The target is a DUF3168 domain-containing protein from Bacteroidota, possibly just one domain of it. The binding site spreads across several strands, their neighboring loops and a short stretch of helix.

Target sequence: MKKTGSTFEKEVFQLIRDSPLKTAISGGIYRDGMRPFNSHQEDAIVSFLTGIDGQFQRGIVNINIFIPDIEFGGQNRVKNIARCNQIEELCQGVISSLKKDGYRFSLDSLIQTFKAEETDQHFVNVKLRFDYVTF

The starting binder is an 87-residue minibinder with three helices: QEMTPDQREYYALLAAYLRDPTEENRRRLVAFARQQSELDRERQKANVFAGDDRDGWGDFSRQAGQQNYRLNQQYNQQQQQRQQQHQ

The predicted pose of the binder on its target:
């Protein structure tokens, strides 16, 4: 049965929510647009970005894990490099273990950290490819 | 599990600061972290337009990079609007 982008987002969200990422971060796992306003927590945001229909449905779901910047000596909020590294490695394991009937998952790019511009945060970016077999 | 050279340098700077939290050690640590953030910005800019057409995913990869960038800009704009309304 063919699925919509909203369904792909929901199903990947459920997989990520049920993964070790849920207990590893201080905040929550959310679908796109559902992160609490002004969160200072480590939150993961799952977003369906793009896809194409056909005999197989394929696309990309994005998972961004936000990591607040830290201070040293009460000054200069900077990247929490150690935490970002830990979350990158955790996400590598989470993605390599994803399984769901009818799906094939792979990474679209290396798991890496980007700067959340004009906020005191960085985020680990996971671009997850999916191929879904319709019957 | 083997660390990269940058990881080794970061943890060395962090350990030095934690053992002896002088201003010099703090500044070295902060400078390294800021340099890493600049690399993150450069990688993000490269990611917006990145795609490999040889595997049939190039268009999706470019669309995903652009959409992720757009979503982050929307979040930043909402933060700025609230700060202005708080005046």
């Amino acid at each position: 049965m063919k699925k919509t982008g909203s369904t792909f987002e929901k199903e990947v969200f459920q997989l990520i929510r049920d993964s070790p990422l849920k207990t590893a971060i201080s905040g929550g796992i959310y679908r796109d647009g559902m992160r609490p306003f002004n969160s200072h927590q480590e939150d993961a945001i799952v977003s369906f970005l793009t896809g194409i229909d056909g005999q197989f449905q394929r696309g990309i779901v994005n998972i961004n894990i936000f990591i607040p910047d830290i201070e040293f000596g009460g000054q200069n909020r900077v990247k929490n490099i150690a935490r970002c590294n830990q979350i990158e490695e955790l996400c590598q394991g989470v993605i390599s273990s994803l399984k769901k009937d009818g799906y094939r998952f792979s990474l679209d790019s290396l798991i890496q950290t980007f700067k959340a511009e004009e906020t005191d945060q960085h985020f680990v970016n996971v671009k997850l490819r999916f191929d879904y077999v319709t019957f | 599990q083997e660390m990269t050279p940058d990881q080794r340098e970061y943890y060395a700077l962090l350990a030095a600061y934690l053992r002896d939290p002088t201003e010099e050690n703090r500044r070295r640590l902060v400078a390294f972290a800021r340099q890493q953030s600049e690399l993150d910005r450069e990688r993000q800019k490269a990611n917006v337009f990145a795609g490999d057409d040889r595997d049939g995913w190039g268009d999706f990869s470019r669309q995903a990079g652009q959409q992720n960038y757009r979503l982050n800009q929307q979040y930043n704009q909402q933060q700025q609007q609230r700060q202005q309304q708080h005046q």

Every structure and binding outcome here is a computed prediction, with no experiment behind it.

## Position 82

Problem: Binder Arg82, in helix 3, rests against target Phe37. Following Arg82 to Thr, how does binding compare with the starting design?

Solution: It is predicted to be comparable. Threonine still reaches Phe37, so the long, charged side chain seems dispensable. The starting design stays.

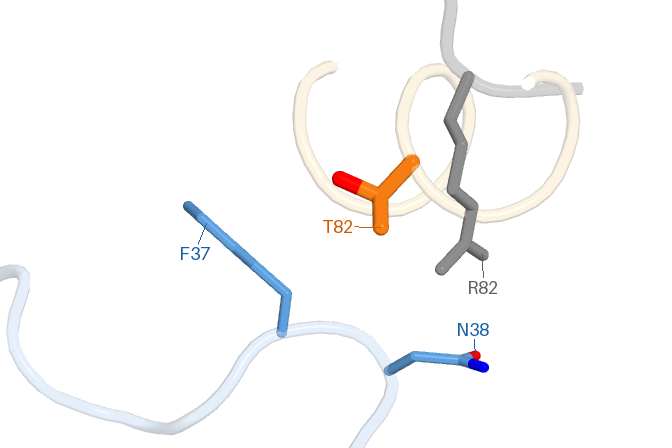
Arg82 to Thr near Phe37 and Asn38, with the old side chain gray, the new one orange and target residues blue. Only one of the repeated predictions is pictured each time, with dashes for its possible hydrogen bonds; only those that persist from model to model count as bonds in the text.

## Positions 1, 41 and 67

Problem: Binder Gln1 grazes target Glu89, Arg41 forms a salt bridge with target Glu117, and Gln67 lies against target Leu49. Are Gln1 to Glu, Arg41 to Gln and Gln67 to Glu bad news together?

Solution: Yes, predicted binding suffers. Glu1 makes no lasting contact, Gln41 hydrogen-bonds to Glu117, and Glu67 puts a charge beside greasy Leu49. No single mutation can be blamed, and all are dropped.

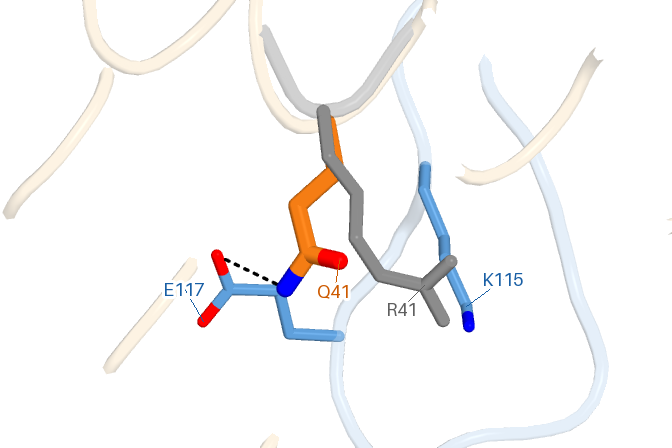
Arg41 to Gln beside target Lys115 and Glu117.

## Position 17

Problem: Binder Tyr17, in helix 1, touches target Phe72 and hydrogen-bonds to the target's Gly73 backbone. Does Tyr17 to Trp weaken binding?

Solution: No, it holds steady in the model. Tryptophan leans on both residues, perhaps offsetting the lost hydrogen bond. Tyrosine stays.

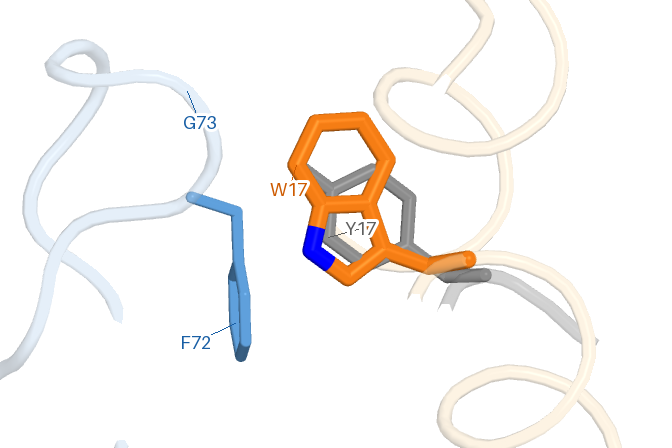
Tyr17 to Trp beside target Phe72 and Gly73.

## Position 33

Problem: Binder Ala33, in helix 2, sits against target Val78. Would Ala33 to Pro bind better or worse?

Solution: Far worse, by prediction, with no reliable placement on the target. Proline lacks the backbone hydrogen a helix needs and probably distorts this one. Alanine stays.

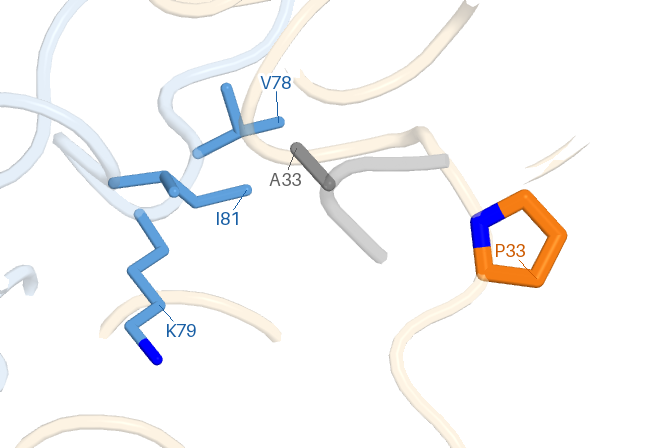
Ala33 to Pro, overlaid on the earlier pose near target Val78, Lys79 and Ile81.

## Position 61

Problem: Binder Ser61, in helix 3, hydrogen-bonds to target Asp108. How does binding compare after Ser61 to Lys?

Solution: The model expects weaker binding. Lysine touches Asp108 without forming a salt bridge, and binder Trp57 loses contact with target Gly59 and Ile60. The longer chain may crowd this patch, so serine stays.

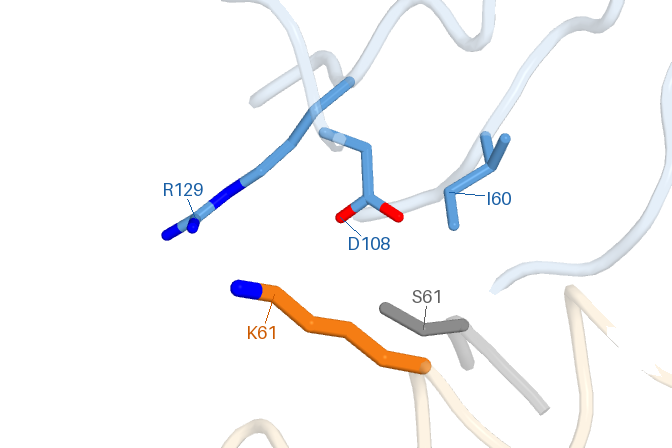
Ser61 to Lys near target Ile60, Asp108 and Arg129.

## Positions 40, 55 and 72

Problem: Binder Asp40 and Asp55 form salt bridges with target Lys79 and Arg129, respectively, while binder Asn72 touches target Phe123. Is combining Asp40 to Ala, Asp55 to Glu and Asn72 to Pro bad news?

Solution: Yes, predicted binding falls sharply, and the complex becomes uncertain. Removing Asp40's charge and putting proline in helix 3 are both plausible causes. The variant is discarded.

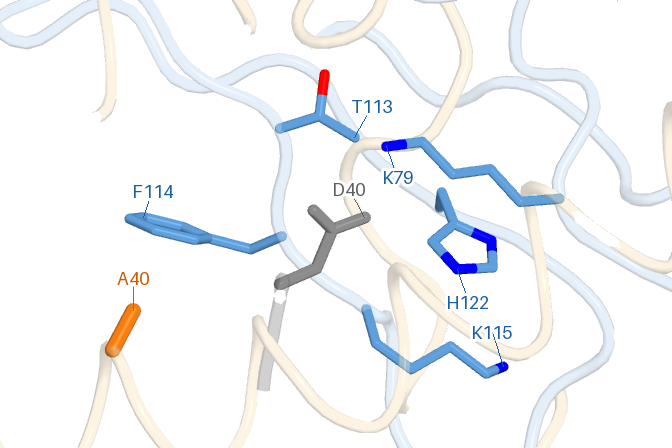
Asp40 to Ala, overlaid on the earlier pose near target Lys79, Thr113 and Phe114.

## Positions 37, 41 and 75

Problem: Binder Ser37 hydrogen-bonds to target His122, Arg41 pairs with target Glu117, and Tyr75 brushes target Arg35. With Ser37 to Tyr, Arg41 to Tyr and Tyr75 to His, does binding drop?

Solution: Yes, steeply in the model, which finds no convincing arrangement. New rings on helix 2 may be too bulky, though the mutations are not separated. None is kept.

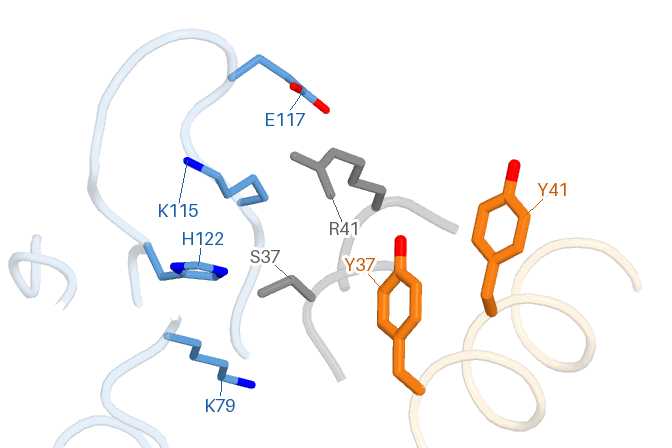
Ser37 to Tyr and Arg41 to Tyr, overlaid on the earlier pose near target Lys115, Glu117 and His122.

## Position 60

Problem: Binder Phe60, in helix 3, covers target Thr50, Gly51, Ile52 and Arg58. Would Phe60 to Leu bind better or worse?

Solution: Better, according to the prediction. Leucine touches the same residues, and binder Tyr75 gains a hydrogen bond to target Gln121. A smaller, branched hydrophobe may settle onto these strands more easily. This becomes the best design so far.

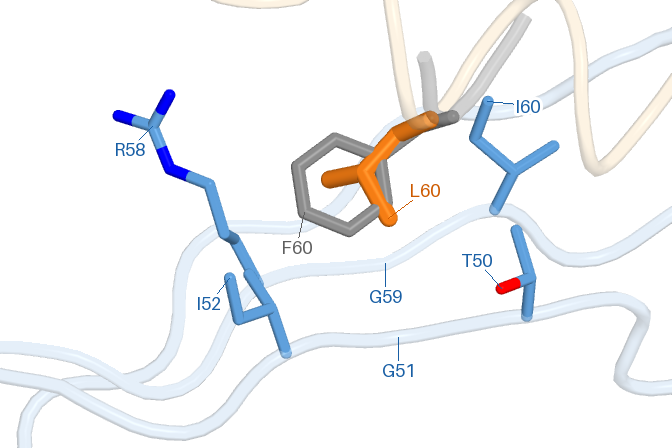
Phe60 to Leu against target Thr50, Gly51, Ile52 and Arg58.

## Position 79

Problem: Binder Gln79, in helix 3, touches target Thr119. Following Gln79 to Arg, how does binding compare with the best design so far?

Solution: Computed binding is similar. Arginine hydrogen-bonds to the backbone of target Phe37 and Ser39 but approaches the target's positive Arg35, which may cancel the benefit. Glutamine stays.

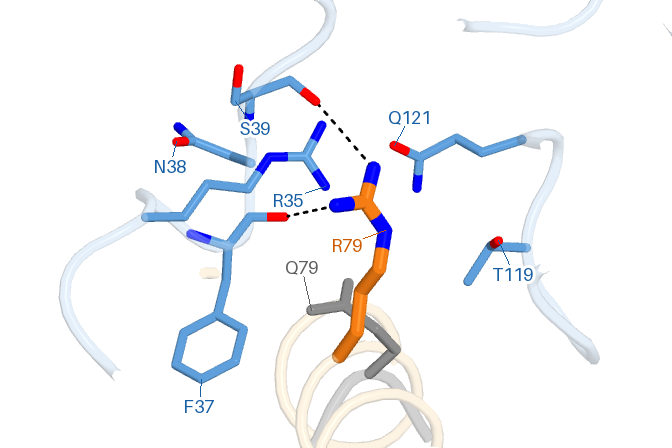
Gln79 to Arg near target Arg35, Phe37, Ser39 and Thr119.

## Positions 41, 44 and 68

Problem: Binder Arg41 pairs with target Glu117, Gln44 rests on target Phe114, and Asn68 hydrogen-bonds to target Asn62 and Asn64. Do Arg41 to His, Gln44 to Trp and Asn68 to Tyr spell trouble?

Solution: Yes, predicted binding is much weaker, with no dependable pose. The rings may not fit where flexible or small polar side chains did. The set is dropped.

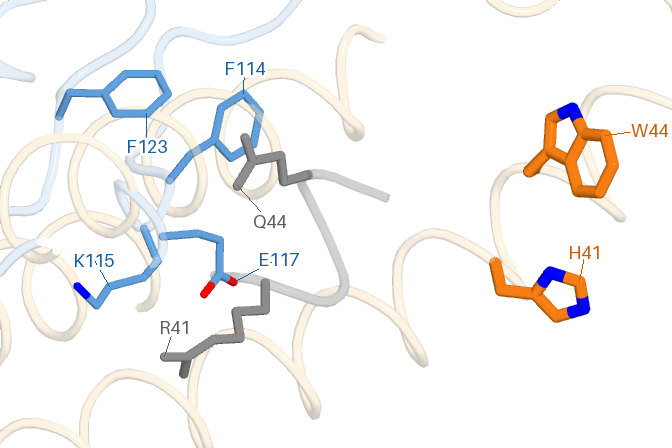
Arg41 to His and Gln44 to Trp, overlaid on the earlier pose near target Phe114 and Glu117.

## Positions 41, 47 and 63

Problem: Besides Arg41's salt bridge, binder Asn47 hydrogen-bonds to target Lys127, and Gln63 to target Thr50. Does binding drop with Arg41 to Ser, Asn47 to Gln and Gln63 to Glu?

Solution: No, the prediction holds level. Gln47 loses the Lys127 bond, but Ser41 hydrogen-bonds to target Glu117 and Glu63 keeps Thr50. Arg41's salt bridge thus appears optional, at least in this combination. Nothing is carried forward.

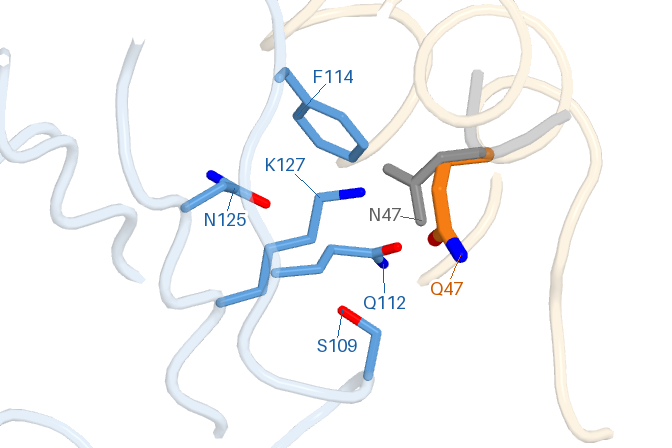
Asn47 to Gln near target Phe114, Asn125 and Lys127.

## Positions 10, 11 and 29

Problem: Binder Tyr10 and Tyr11 lie against target Ala82, Tyr10 also meets target Ile81, and Leu29 touches target Phe72. Would Tyr10 to Val, Tyr11 to Asp and Leu29 to Trp bind better or worse?

Solution: Worse, in the model. Trp29 reaches both Phe72 and Ile81, but Val10 retains only Ile81 and Asp11 loses steady contact. Uncovering Ala82 may contribute. The original residues stay.

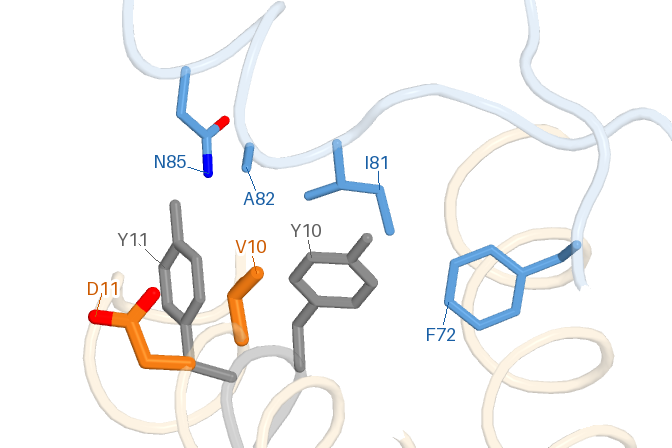
Tyr10 to Val and Tyr11 to Asp near target Ile81 and Ala82.

## Position 57

Problem: Binder Trp57, in helix 3, spans target Arg58, Gly59, Ile60 and Arg129. How does binding compare after Trp57 to Phe?

Solution: It is expected to be about equal. Phenylalanine trades Gly59 for target Asp131, and binder Asp52 takes over from Asp55 in pairing with Arg129. Either ring seems adequate, and tryptophan stays.

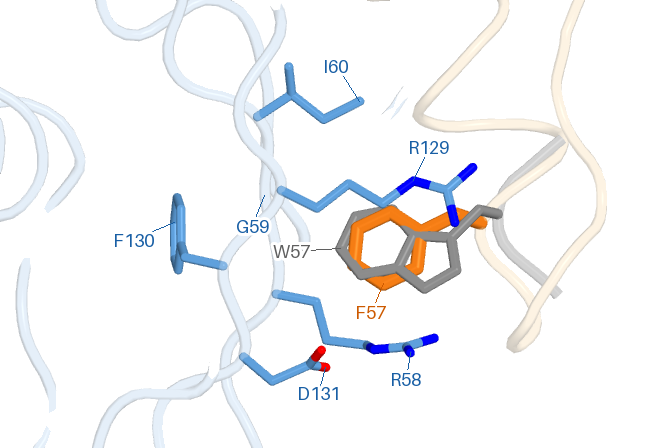
Trp57 to Phe near target Arg58, Ile60, Arg129 and Asp131.

## Position 78

Problem: Binder Gln78, in helix 3, has no stable contact with the target. Is Gln78 to Arg bad news?

Solution: No, the predicted effect is neutral, although a few contacts elsewhere on the helix disappear. Arginine also stays clear of the target, which probably explains the indifference. It is not kept.

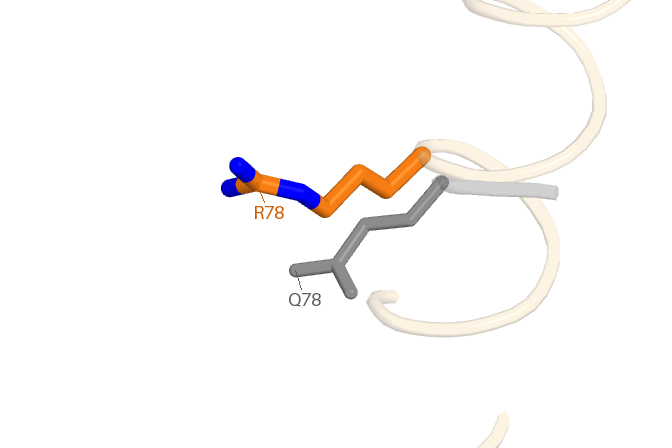
Gln78 to Arg, with no target residue close enough to draw.

## Position 43

Problem: Binder Arg43, in helix 2, sits near the target's similarly charged Lys79. Does Arg43 to Ala reduce binding?

Solution: No, modelled binding barely moves. Alanine removes the charge and touches target Phe114, suggesting that any repulsion was mild. Arginine stays.

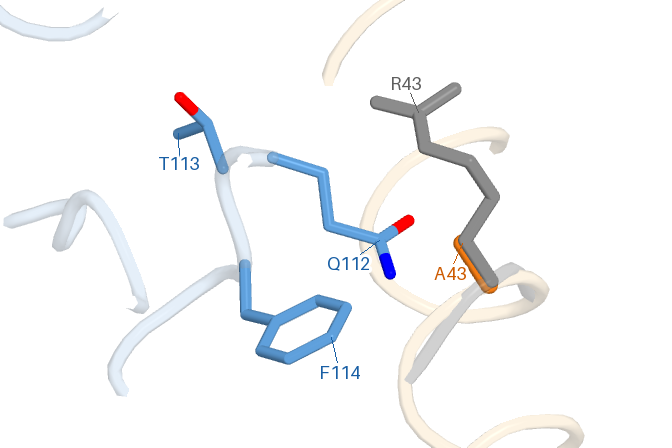
Arg43 to Ala near target Gln112, Thr113 and Phe114.

## Positions 57, 65 and 79

Problem: Binder Trp57 covers the patch around target Ile60, Gly65 grazes target Lys127, and Gln79 touches target Thr119. Would Trp57 to Phe, Gly65 to Asn and Gln79 to Arg bind better or worse?

Solution: Better, by prediction. Asn65 hydrogen-bonds to Lys127, Phe57 reaches target Asp131, Arg79 rests on Thr119, and binder Asp52 pairs with target Arg129. Phe57 and Arg79 are each neutral alone, which hints at Asn65, but the gain could require the combination. All three enter the best design so far.

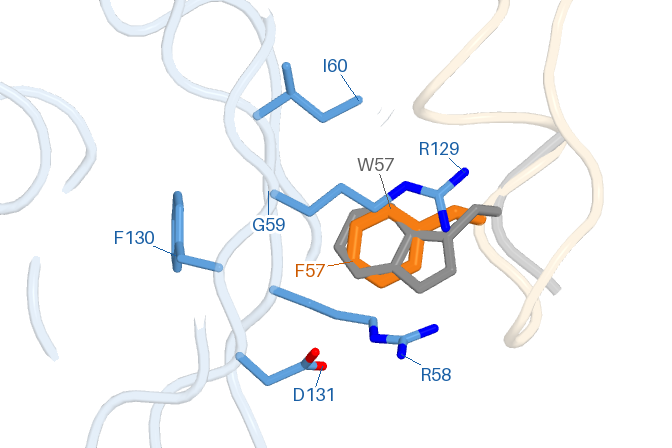
Trp57 to Phe beside target Arg58, Ile60, Arg129 and Asp131.

## Positions 7, 40 and 44

Problem: Binder Gln7 touches target Asn85, Asp40 pairs with target Lys79, and Gln44 meets target Phe114. Following Gln7 to Arg, Asp40 to Gly and Gln44 to Asn, how does binding compare?

Solution: The model rates it far weaker. Arg7 gains a salt bridge with target Glu89 and Asn44 keeps Phe114, but Gly40 loses Lys79 and may loosen helix 2. Both variants lacking Asp40 fare badly, though neither isolates it. This one is dropped.

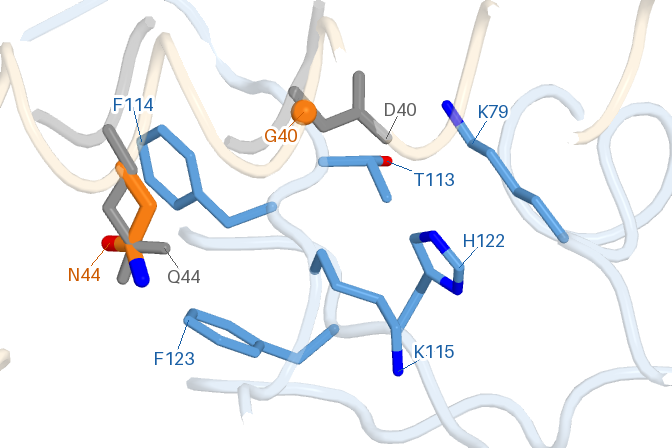
Asp40 to Gly and Gln44 to Asn near target Lys79, Thr113 and Phe114.

## Leucine at position 60

Problem: Binder Leu60 nestles against target Thr50, Gly51, Ile52 and Arg58. Is Leu60 to Tyr bad news?

Solution: Yes, predicted binding suffers greatly. Tyrosine keeps only Ile52, and binder Gln63 no longer lies against Thr50. With leucine ahead of phenylalanine too, this spot seems to prefer a compact, nonpolar side chain. Leucine stays.

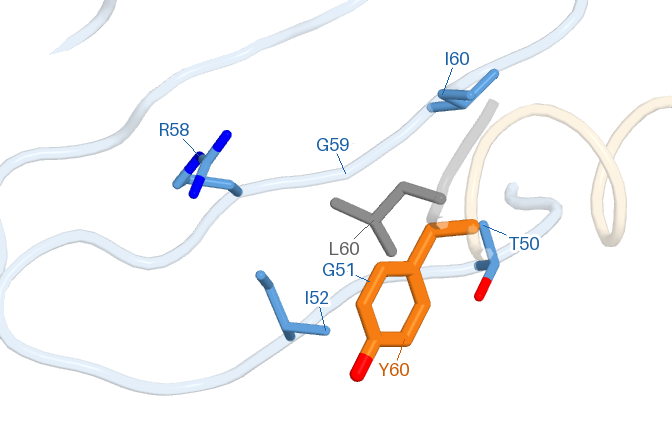
Leu60 to Tyr near target Thr50, Gly51, Ile52 and Arg58.

## What this target wants

The best design overall carries Trp57 to Phe, Phe60 to Leu, Gly65 to Asn and Gln79 to Arg. It is predicted to bind far better than the start, with a confidently modelled interface.

Final sequence: QEMTPDQREYYALLAAYLRDPTEENRRRLVAFARQQSELDRERQKANVFAGDDRDGFGDLSRQANQQNYRLNQQYNQQRQQRQQQHQ

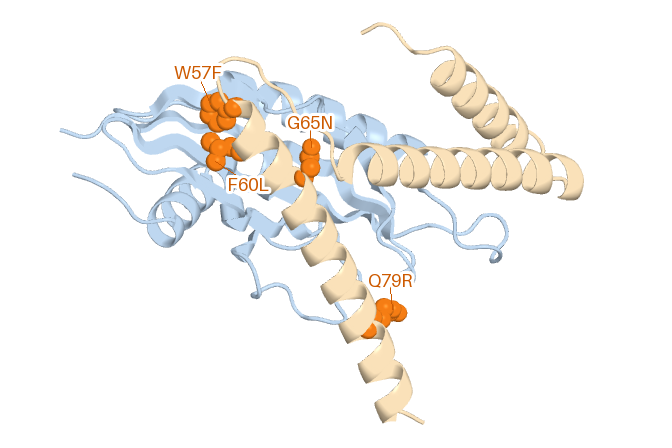
The final complex, with the target pale blue, the binder pale orange and side chains that differ from the start as orange spheres.

On the target's strands, the predictions favor leucine at binder position 60 and an aromatic ring at 57. Small polar partners surround them: binder Ser61 for target Asp108 and, less certainly, Asn65 for target Lys127 and Asn68 for target Asn62 and Asn64.

Along the other helices, they favor keeping binder Ala33 against target Val78 and an aromatic at 17 against target Phe72. Combined mutations also suggest keeping binder Asp40 opposite target Lys79, and Tyr10 and Tyr11 over target Ala82. Binder positions 43, 78 and 82 look tolerant.

The predictions argue against proline within the binder's helices, tyrosine at 60, lysine at 61, and crowding several new rings onto the polar face of helix 2.